# Editing a nanobody against UPF0125 protein A3F41_02330

The target is UPF0125 protein A3F41_02330 from Pseudomonadota, possibly a single domain of it. The site combines strands that offer backbone hydrogen bonds with a helical region carrying arginines and hydrophobic side chains.

Target sequence: MISVTVAYATRDKQVEIPVSIAKNATVALAIRRSGILALFPEIELATATVGIYGRRVVLDDALTTGDRVEIYRPLSVDPKRARVLRAGRTRAKTSPKPGDDHPTRVV

Starting nanobody: QWQLVESGGGLVQAGGSLRLSCTASGFSLSIYAVGWYRQTAGNEREWVAFINTQGSTLYADSVKGRFTISRDNAKNTVYLQMNSLKPEDTAVYYCAAFDDDDPKASWGQGTPVTVSS

Folding the sequences together gives this model.
């Protein structure tokens, strides 16, 4: 296991989340395991720009213990990335799908 | 089927404490990140606290030092301990679970909290 940090900053918030992952894990895996995508639904991982200590990297790059994985703010608005939280705002509802990973909301 | 149920809300005096529970049924909560959110009438939900699958926690600035999120995987439950409650903490509180392999959310029905002055 290696220890890395996943970081993201908006205008109003800056967060860093420590993550333990397998030593052969990728940048993408560290980001997913951190849970940061749940906190910031505007991040679409497939199109995100990421770096390590200010150097741009790709999602498939390997990691070393002590790496700080940085997710940069999107260059343009991604209105579709809100499918998880924005669609559920105020009305708190998830739709069932094939694979059944989104339970029906209990009224 | 897959459900999240919030409980533990109620009426409490300012300065008091409540512990909210978010219990999953139909699935194991241990593999999901969990967030607590709250909502007042006419406003969007506000993020309050977050815990990932490895136990790392984050808090909104408005609740730091007063609220503590924790998980008990044996009981399939995530808790929000709310201390030093203020009238502005009055809201309906929701938990949501997020899959770290595929970002998606499941929401509970909410548990109302009223803090009187």
């Amino acid at each position: 296991m290696i220890s890395v940090t996943v970081a993201y900053a908006t205008r109003d918030k800056q967060v860093e989340i420590p993550v333990s992952i397998a030593k052969n894990a990728t940048v993408a895996l560290a980001i997913r395991r951190s849970g940061i995508l749940a906190l910031f639904p505007e991040i679409e991982l497939a199109t995100a720009t990421v770096g390590i200590y200010g150097r741009r990297v790709v999602l498939d790059d390997a990691l070393t213990t002590g790496d700080r994985v940085e997710i940069y703010r999107p260059l343009s608005v991604d209105p579709k990335r809100a499918r998880v939280l924005r669609a559920g705002r105020t009305r708190a509802k998830t739709s069932p799908k094939p694979g059944d990973d989104h339970p029906t909301r209990v009224v | 089927q897959w459900q999240l149920v919030e409980s533990g809300g109620g009426l409490v005096q300012a300065g008091g404490s409540l512990r909210l529970s978010c219990t999953a049924s139909g699935f194991s909560l241990s593999i999901y990140a969990v967030g607590w959110y709250r909502q007042t009438a006419g406003n969007e939900r506000e993020w309050v606290a977050f815990i990932n699958t490895q136990g790392s926690t984050l808090y909104a600035d408005s609740v730091k030092g007063r609220f503590t999120i924790s998980r008990d995987n044996a009981k399939n439950t995530v808790y929000l301990q709310m201390n030093s409650l203020k009238p502005e903490d009055t809201a309906v509180y929701y938990c949501a679970a997020f899959d770290d392999d595929d970002p998606k959310a499941s929401w509970g029905q909410g548990t109302p909290v009223t803090v009187s002055s």

All structures and binding outcomes here are computed, and none comes from an experiment. Residues are numbered sequentially along each chain, without an antibody scheme. Each mutant is made from and compared with the parent, the best design so far.

At the start, the binder's CDR2 loop lies against the target's strands and the area around Gly35 and Leu39, while CDR3 meets target Arg33 and Ala38.

## 1. What does F98H do?

F98H is predicted to be tolerated, with binding about unchanged. In CDR3, Phe98 rests against target Ala38, and His98 keeps that contact as the pose shifts. A smaller, more polar ring seems able to cover the alanine's methyl group too. The parent stays as it is.

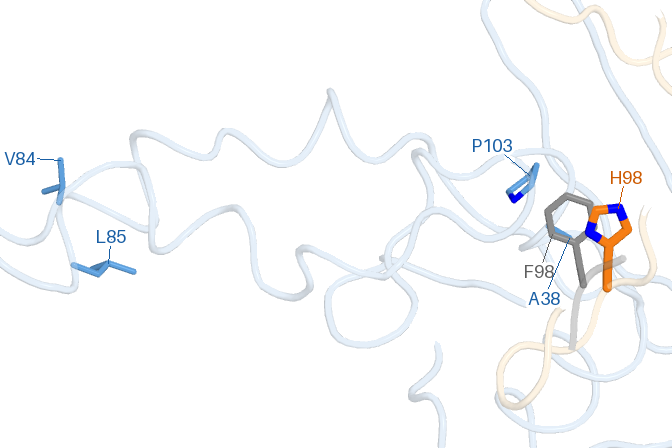
F98H near target Ala38, Val84, Leu85 and Pro103, with the old side chain gray, the new one orange and target residues blue. Each close-up shows one of several predicted models, with close polar atoms joined by dashes; the text follows the consensus of the predictions, so the two can differ.

## 2. How does F50L fare?

Predicted binding is weaker with F50L, and the edit is dropped. Phe50 in CDR2 covers target Gly35 and Leu39, whereas the mutant cannot be placed reliably. Glycine leaves its backbone exposed, and a flat ring probably fits that surface better than a branched leucine.

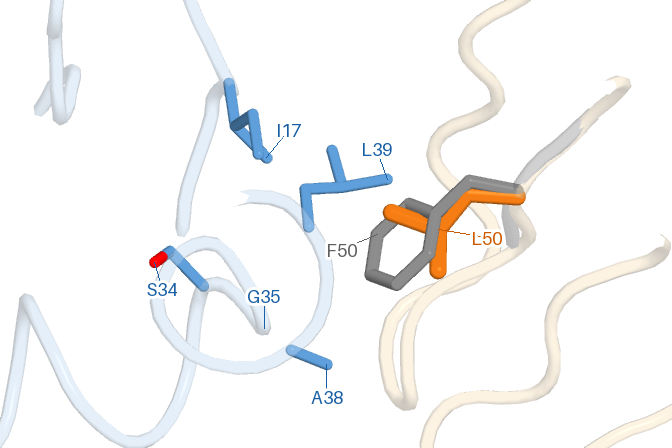
F50L laid onto the parent's pose, near target Ile17, Gly35 and Leu39.

## 3. What follows from Q54G?

Q54G is predicted to be damaging, so the glutamine stays. This CDR2 residue lies against target Ser20 and hydrogen-bonds to its backbone. Glycine has no side chain to offer, which may explain why the mutant's position on the target is uncertain.

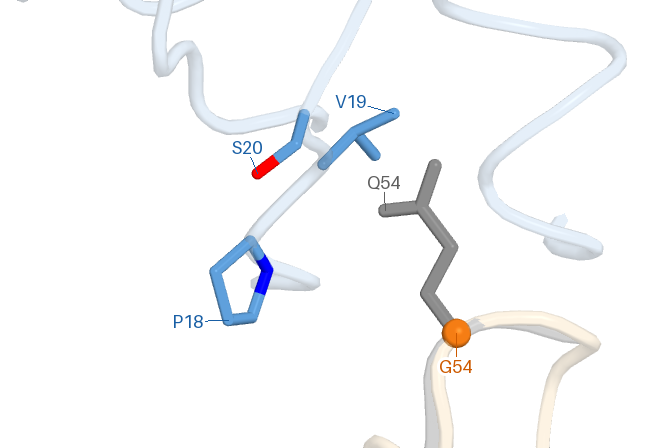
Q54G laid onto the parent's pose, beside target Pro18, Val19 and Ser20.

## 4. What do N52G and A105L do together?

N52G with A105L weakens predicted binding, and neither is kept. Asn52 in CDR2 hydrogen-bonds to the backbone of target Ser34, while Ala105 in CDR3 only grazes target His102. No dependable pose emerges for the mutant. Losing the asparagine's amide is a plausible cause, but the edits are not separated.

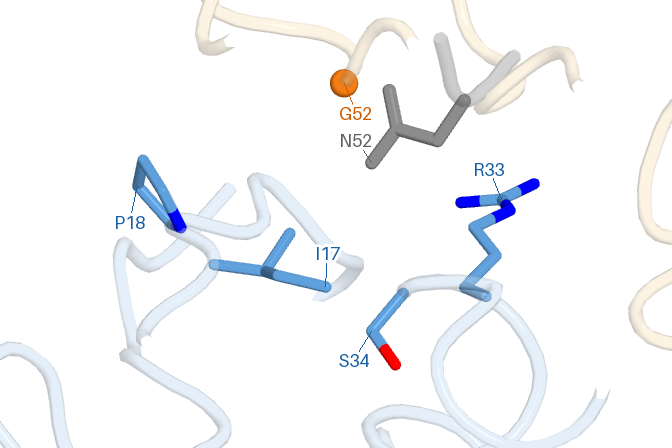
N52G with target Ile17, Pro18, Arg33 and Ser34.

## 5. How does CDR3 respond to D101P and K104P?

D101P and K104P are predicted to be damaging as a pair and are discarded. Binder Asp101 only brushes target Arg32 and Arg33, and binder Lys104 hardly reaches the target's own Asp101. Such light contacts explain little, and the mutant has no trustworthy placement. Two prolines may restrict the loop's backbone unfavorably.

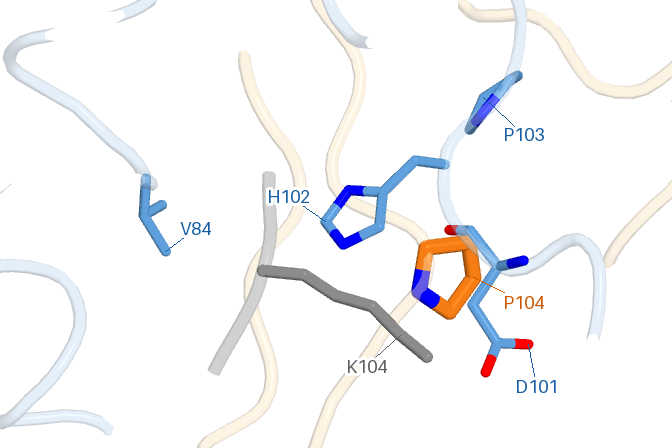
K104P laid onto the parent's pose, near target Asp101, His102 and Pro103.

## 6. What happens with Q54K and K104A?

With Q54K and K104A, predicted binding is weaker, so the parent stands. Binder Gln54 bonds to the backbone of target Ser20, whereas binder Lys104 merely skims target Asp101. The new contacts cannot be modelled with confidence. Lysine may be a poor substitute for a neutral amide, though either edit could contribute.

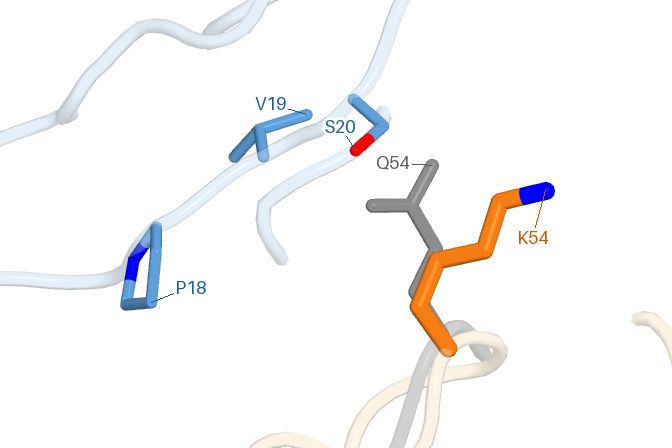
Q54K laid onto the parent's pose, beside target Pro18, Val19 and Ser20.

## 7. What is the effect of D100E?

D100E is predicted to be advantageous, and this mutant becomes the parent. In CDR3, Asp100 lies against target Arg33 and forms a salt bridge with it. Glu100 keeps both interactions and also contacts target Arg32 in a shifted pose. The extra methylene may let the polar tip meet Arg33 more comfortably.

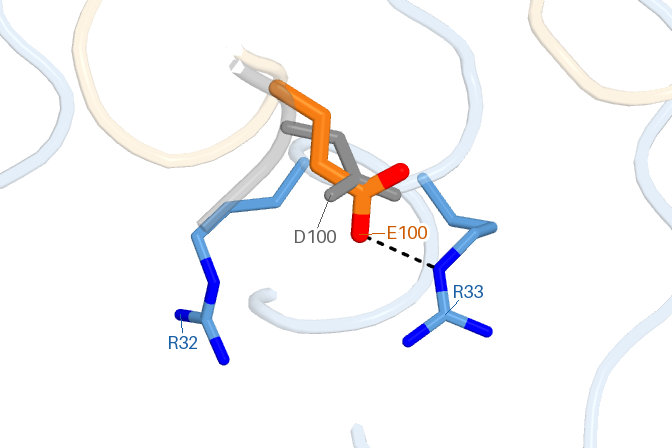
D100E with target Arg32 and Arg33.

## 8. Where do T53R and E100D lead?

T53R with E100D leaves predicted binding about the same, and the parent keeps Thr53 and Glu100. Thr53 in CDR2 scarcely meets target Arg33, while Arg53 presses against it, bringing two positive charges close. Binder Asp100 retains the Arg33 salt bridge and touches both target arginines as the pose shifts, so reaching Arg32 does not require glutamate. The added packing might offset the return to aspartate, but T53R is not tested on this parent alone.

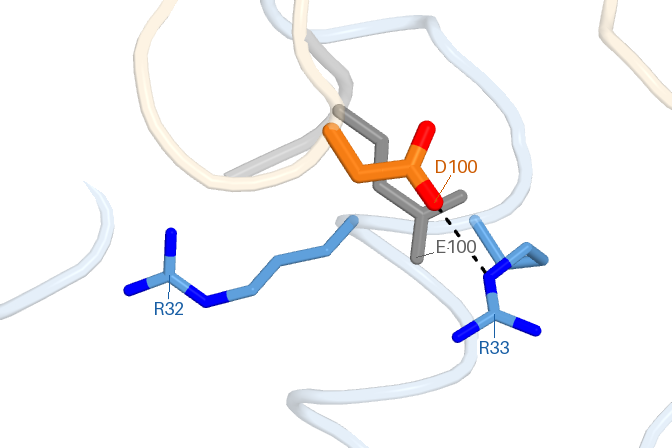
E100D with target Arg32 and Arg33, the parent laid onto the new pose.

## 9. What does Q54Y do?

Predicted binding is far weaker with Q54Y, which is rejected. The parent's Gln54 bonds to the backbone of target Ser20, but no convincing arrangement is found with tyrosine. Taken with the glycine and lysine mutants, this suggests that a slim, flexible amide suits this strand.

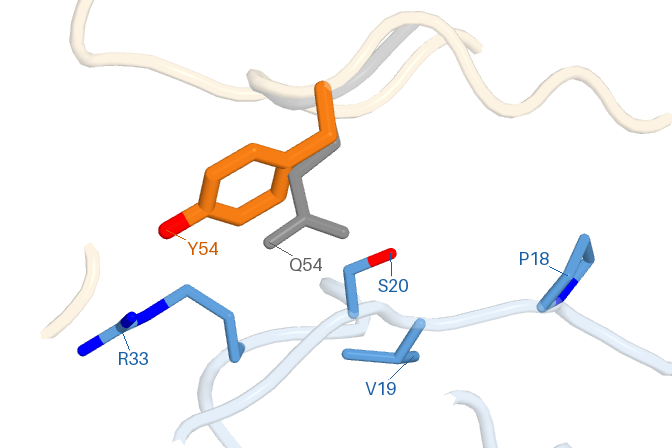
Q54Y laid onto the parent's pose, near target Pro18, Val19, Ser20 and Arg33.

## 10. How does L58Y fare?

L58Y is predicted to be damaging, so leucine remains. Leu58 in CDR2 nestles against target Val15 and Ile17, while the mutant's pose is unresolved. A longer, rigid ring with a hydroxyl may fit poorly on this aliphatic patch.

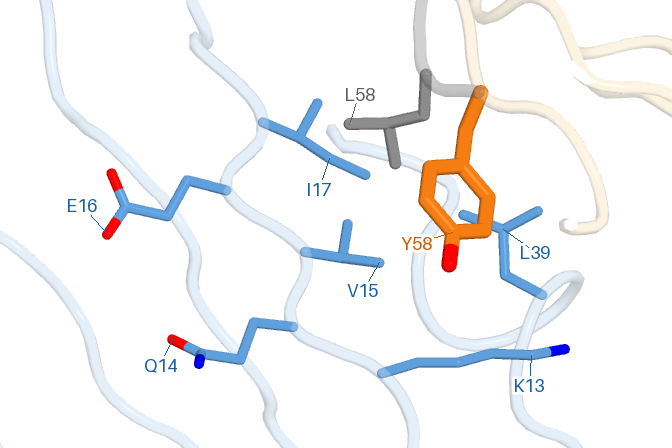
L58Y with target Val15, Glu16, Ile17 and Leu39.

## 11. What comes of pairing F50L with D101S?

F50L with D101S is predicted to be severely damaging, and both are dropped. In this parent, binder Phe50 covers target Gly35 and Leu39, and binder Asp101 now forms a salt bridge with target Arg32. The mutant cannot be positioned reliably. F50L is unfavorable alone in mutant 2, and removing the charge may add to the loss, although the parents differ.

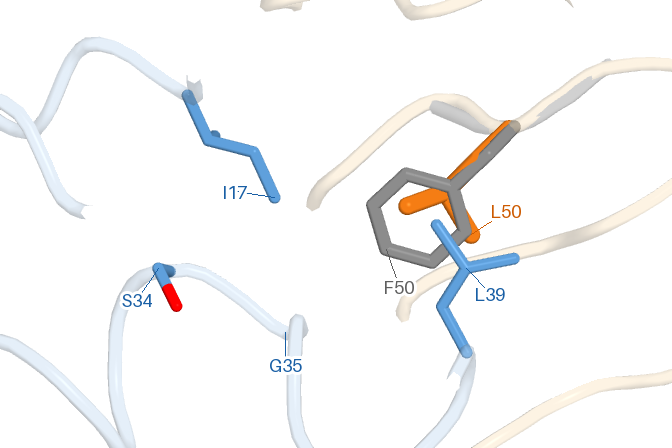
F50L laid onto the parent's pose, near target Ile17, Ser34, Gly35 and Leu39.

## 12. What do F98H and P103G do together?

Predicted binding is stronger with F98H and P103G, and both are carried forward. Binder His98 contacts target Ala38 as Phe98 does. In CDR3, Pro103 has no consistent target contact, while Gly103 lightly touches Ala38 in the shifted pose. Since F98H alone makes little difference in the starting design, a more flexible backbone at 103 may be what helps, perhaps in concert with the histidine.

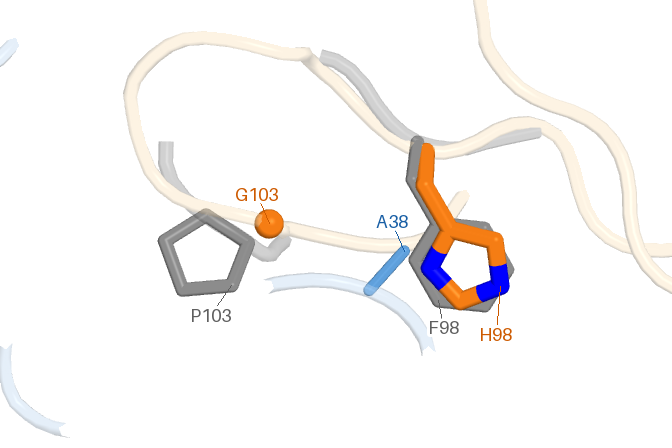
F98H and P103G with target Ala38, the parent laid onto the new pose.

## 13. What follows from A105R?

A105R weakens predicted binding and is not kept. Binder Ala105 grazes target Asp101, whereas the arginine brushes target Ala38 and Pro41 as the pose moves. These faint contacts do not explain the loss.

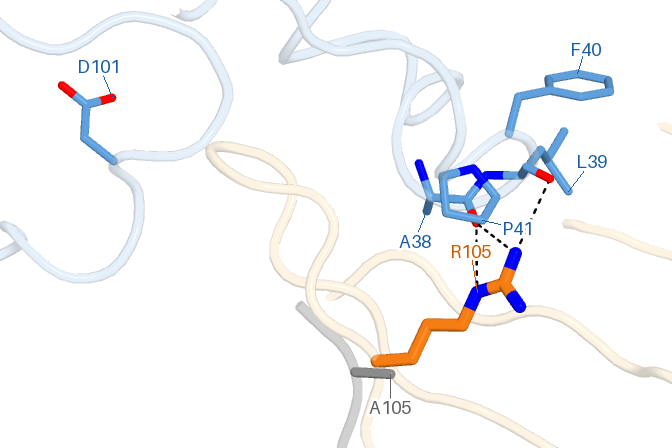
A105R with target Ala38, Pro41 and Asp101.

## 14. What is the effect of E100Y?

E100Y is predicted to be highly damaging, and the parent is unchanged. Binder Glu100 forms a salt bridge with target Arg33. In a shifted pose, Tyr100 spreads over target Arg32, Arg33 and Gly35 without that bridge. Broader packing apparently cannot replace a well-placed polar partner for Arg33.

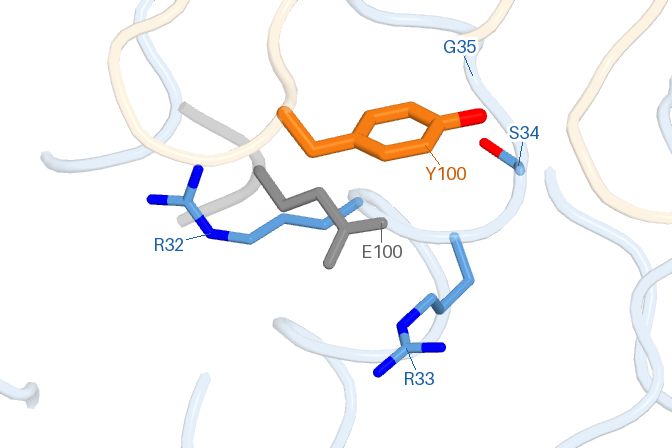
E100Y with target Arg32, Arg33, Ser34 and Gly35.

## 15. What happens with S56F and E100Q?

With S56F and E100Q, predicted binding is far stronger, making this mutant the parent. In CDR2, Ser56 touches target Pro18 and hydrogen-bonds to its backbone. Phe56 gives up that bond and lies across target Ile17 and Pro18, while the pose shifts and binder Leu58 loses its contact with Ile17.

Binder Gln100 replaces the salt bridge to target Arg33 with a hydrogen bond, so a charge here is dispensable in this setting. Covering the nonpolar strand surface with a ring could explain the gain, but neither edit is tested alone.

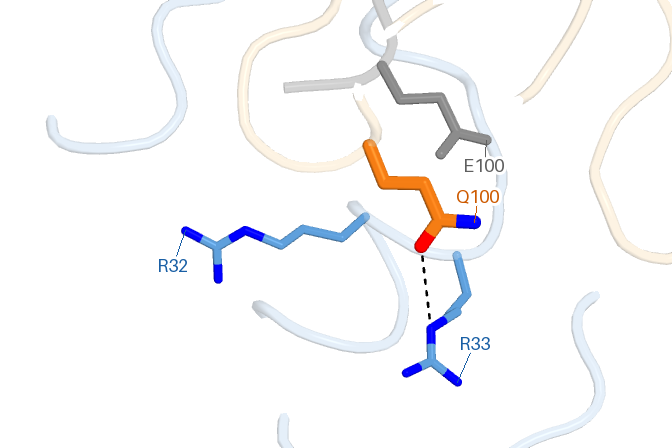
E100Q with target Arg32 and Arg33.

## 16. Where do A33R and A105V lead?

A33R with A105V is predicted to be very damaging, and neither is adopted. Binder Ala33 in CDR1 just reaches target Gly35, and binder Ala105 has no lasting contact. The mutant's placement is uncertain. An arginine could crowd this spot or be repelled by target Arg32 and Arg33, though the valine may also matter.

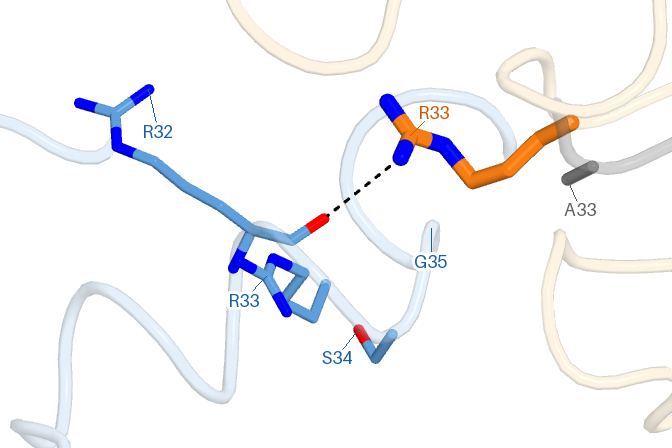
The binder's A33R edit with target Arg32, Arg33, Ser34 and Gly35.

## 17. How do F56L and S106Y fare?

F56L and S106Y make predicted binding much weaker, so the parent stands. Binder Phe56 covers target Ile17 and Pro18, while Ser106 in CDR3 only skims target Arg105. No reliable pose shows what the replacements do. Leucine may cover the strand less well, or tyrosine may crowd the edge of the interface.

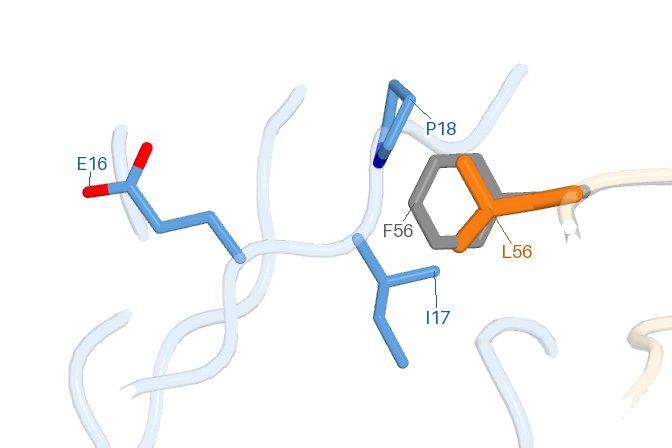
F56L with target Glu16, Ile17 and Pro18.

## 18. What comes of pairing F50L with D99W?

F50L with D99W is predicted to be damaging and is set aside. As the pose shifts, binder Leu50 keeps the contact with target Leu39 but loses Gly35. In CDR3, Asp99 has no stable contact, whereas Trp99 rests on target Pro96. That addition seemingly fails to make up for uncovering the glycine.

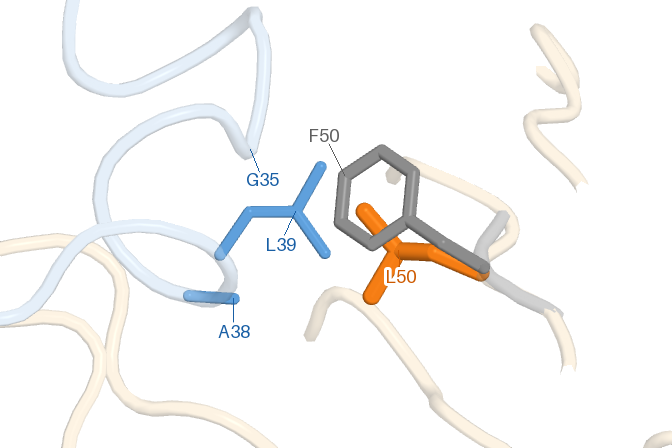
F50L with target Gly35, Ala38 and Leu39, the parent laid onto the new pose.

## The best design

Mutant 15 is the best overall: QWQLVESGGGLVQAGGSLRLSCTASGFSLSIYAVGWYRQTAGNEREWVAFINTQGFTLYADSVKGRFTISRDNAKNTVYLQMNSLKPEDTAVYYCAAHDQDDGKASWGQGTPVTVSS

It differs from the start by S56F, F98H, D100Q and P103G. Its predicted binding is far stronger than the starting design's, and its interface is modelled with confidence.

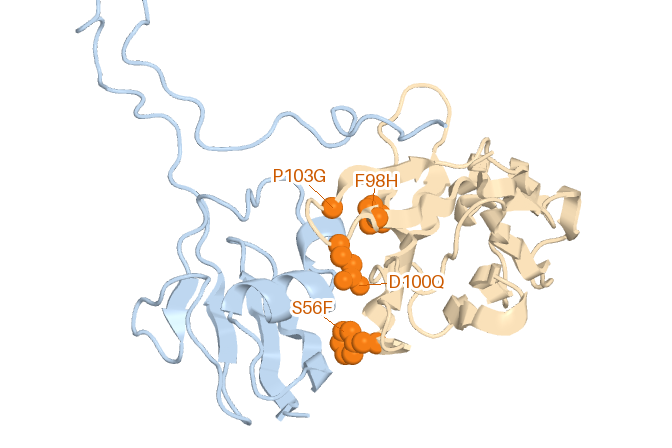
The final complex, with the target pale blue, the binder pale orange and side chains that differ from the start as orange spheres.

## What this target wants from a binder

The predictions favor a CDR2 that covers the target's nonpolar surface, with Phe50 over target Gly35 and Leu39, Phe56 over target Ile17 and Pro18, and aliphatic Leu58 against target Val15. They also favor keeping the amides of binder Asn52 and Gln54, which bond to the backbone of target Ser34 and Ser20 respectively. The evidence for positions 52 and 56 comes only from paired edits.

In CDR3, the favored arrangement has a ring at 98 against target Ala38, a polar partner such as Gln100 for target Arg33, and acidic Asp101 for target Arg32. Glycine at 103 is favored alongside His98. In the framework, Trp47 contacts target Leu39 and Trp2 contacts target Arg105 and Val107, though neither tryptophan is tested by an edit.

The predictions argue against leucine at binder position 50, replacing Gln54, tyrosine at 58 or 100, and arginine at 105. Less certainly, because the edits come in pairs, they also disfavor arginine at binder position 33 and prolines at 101 and 104.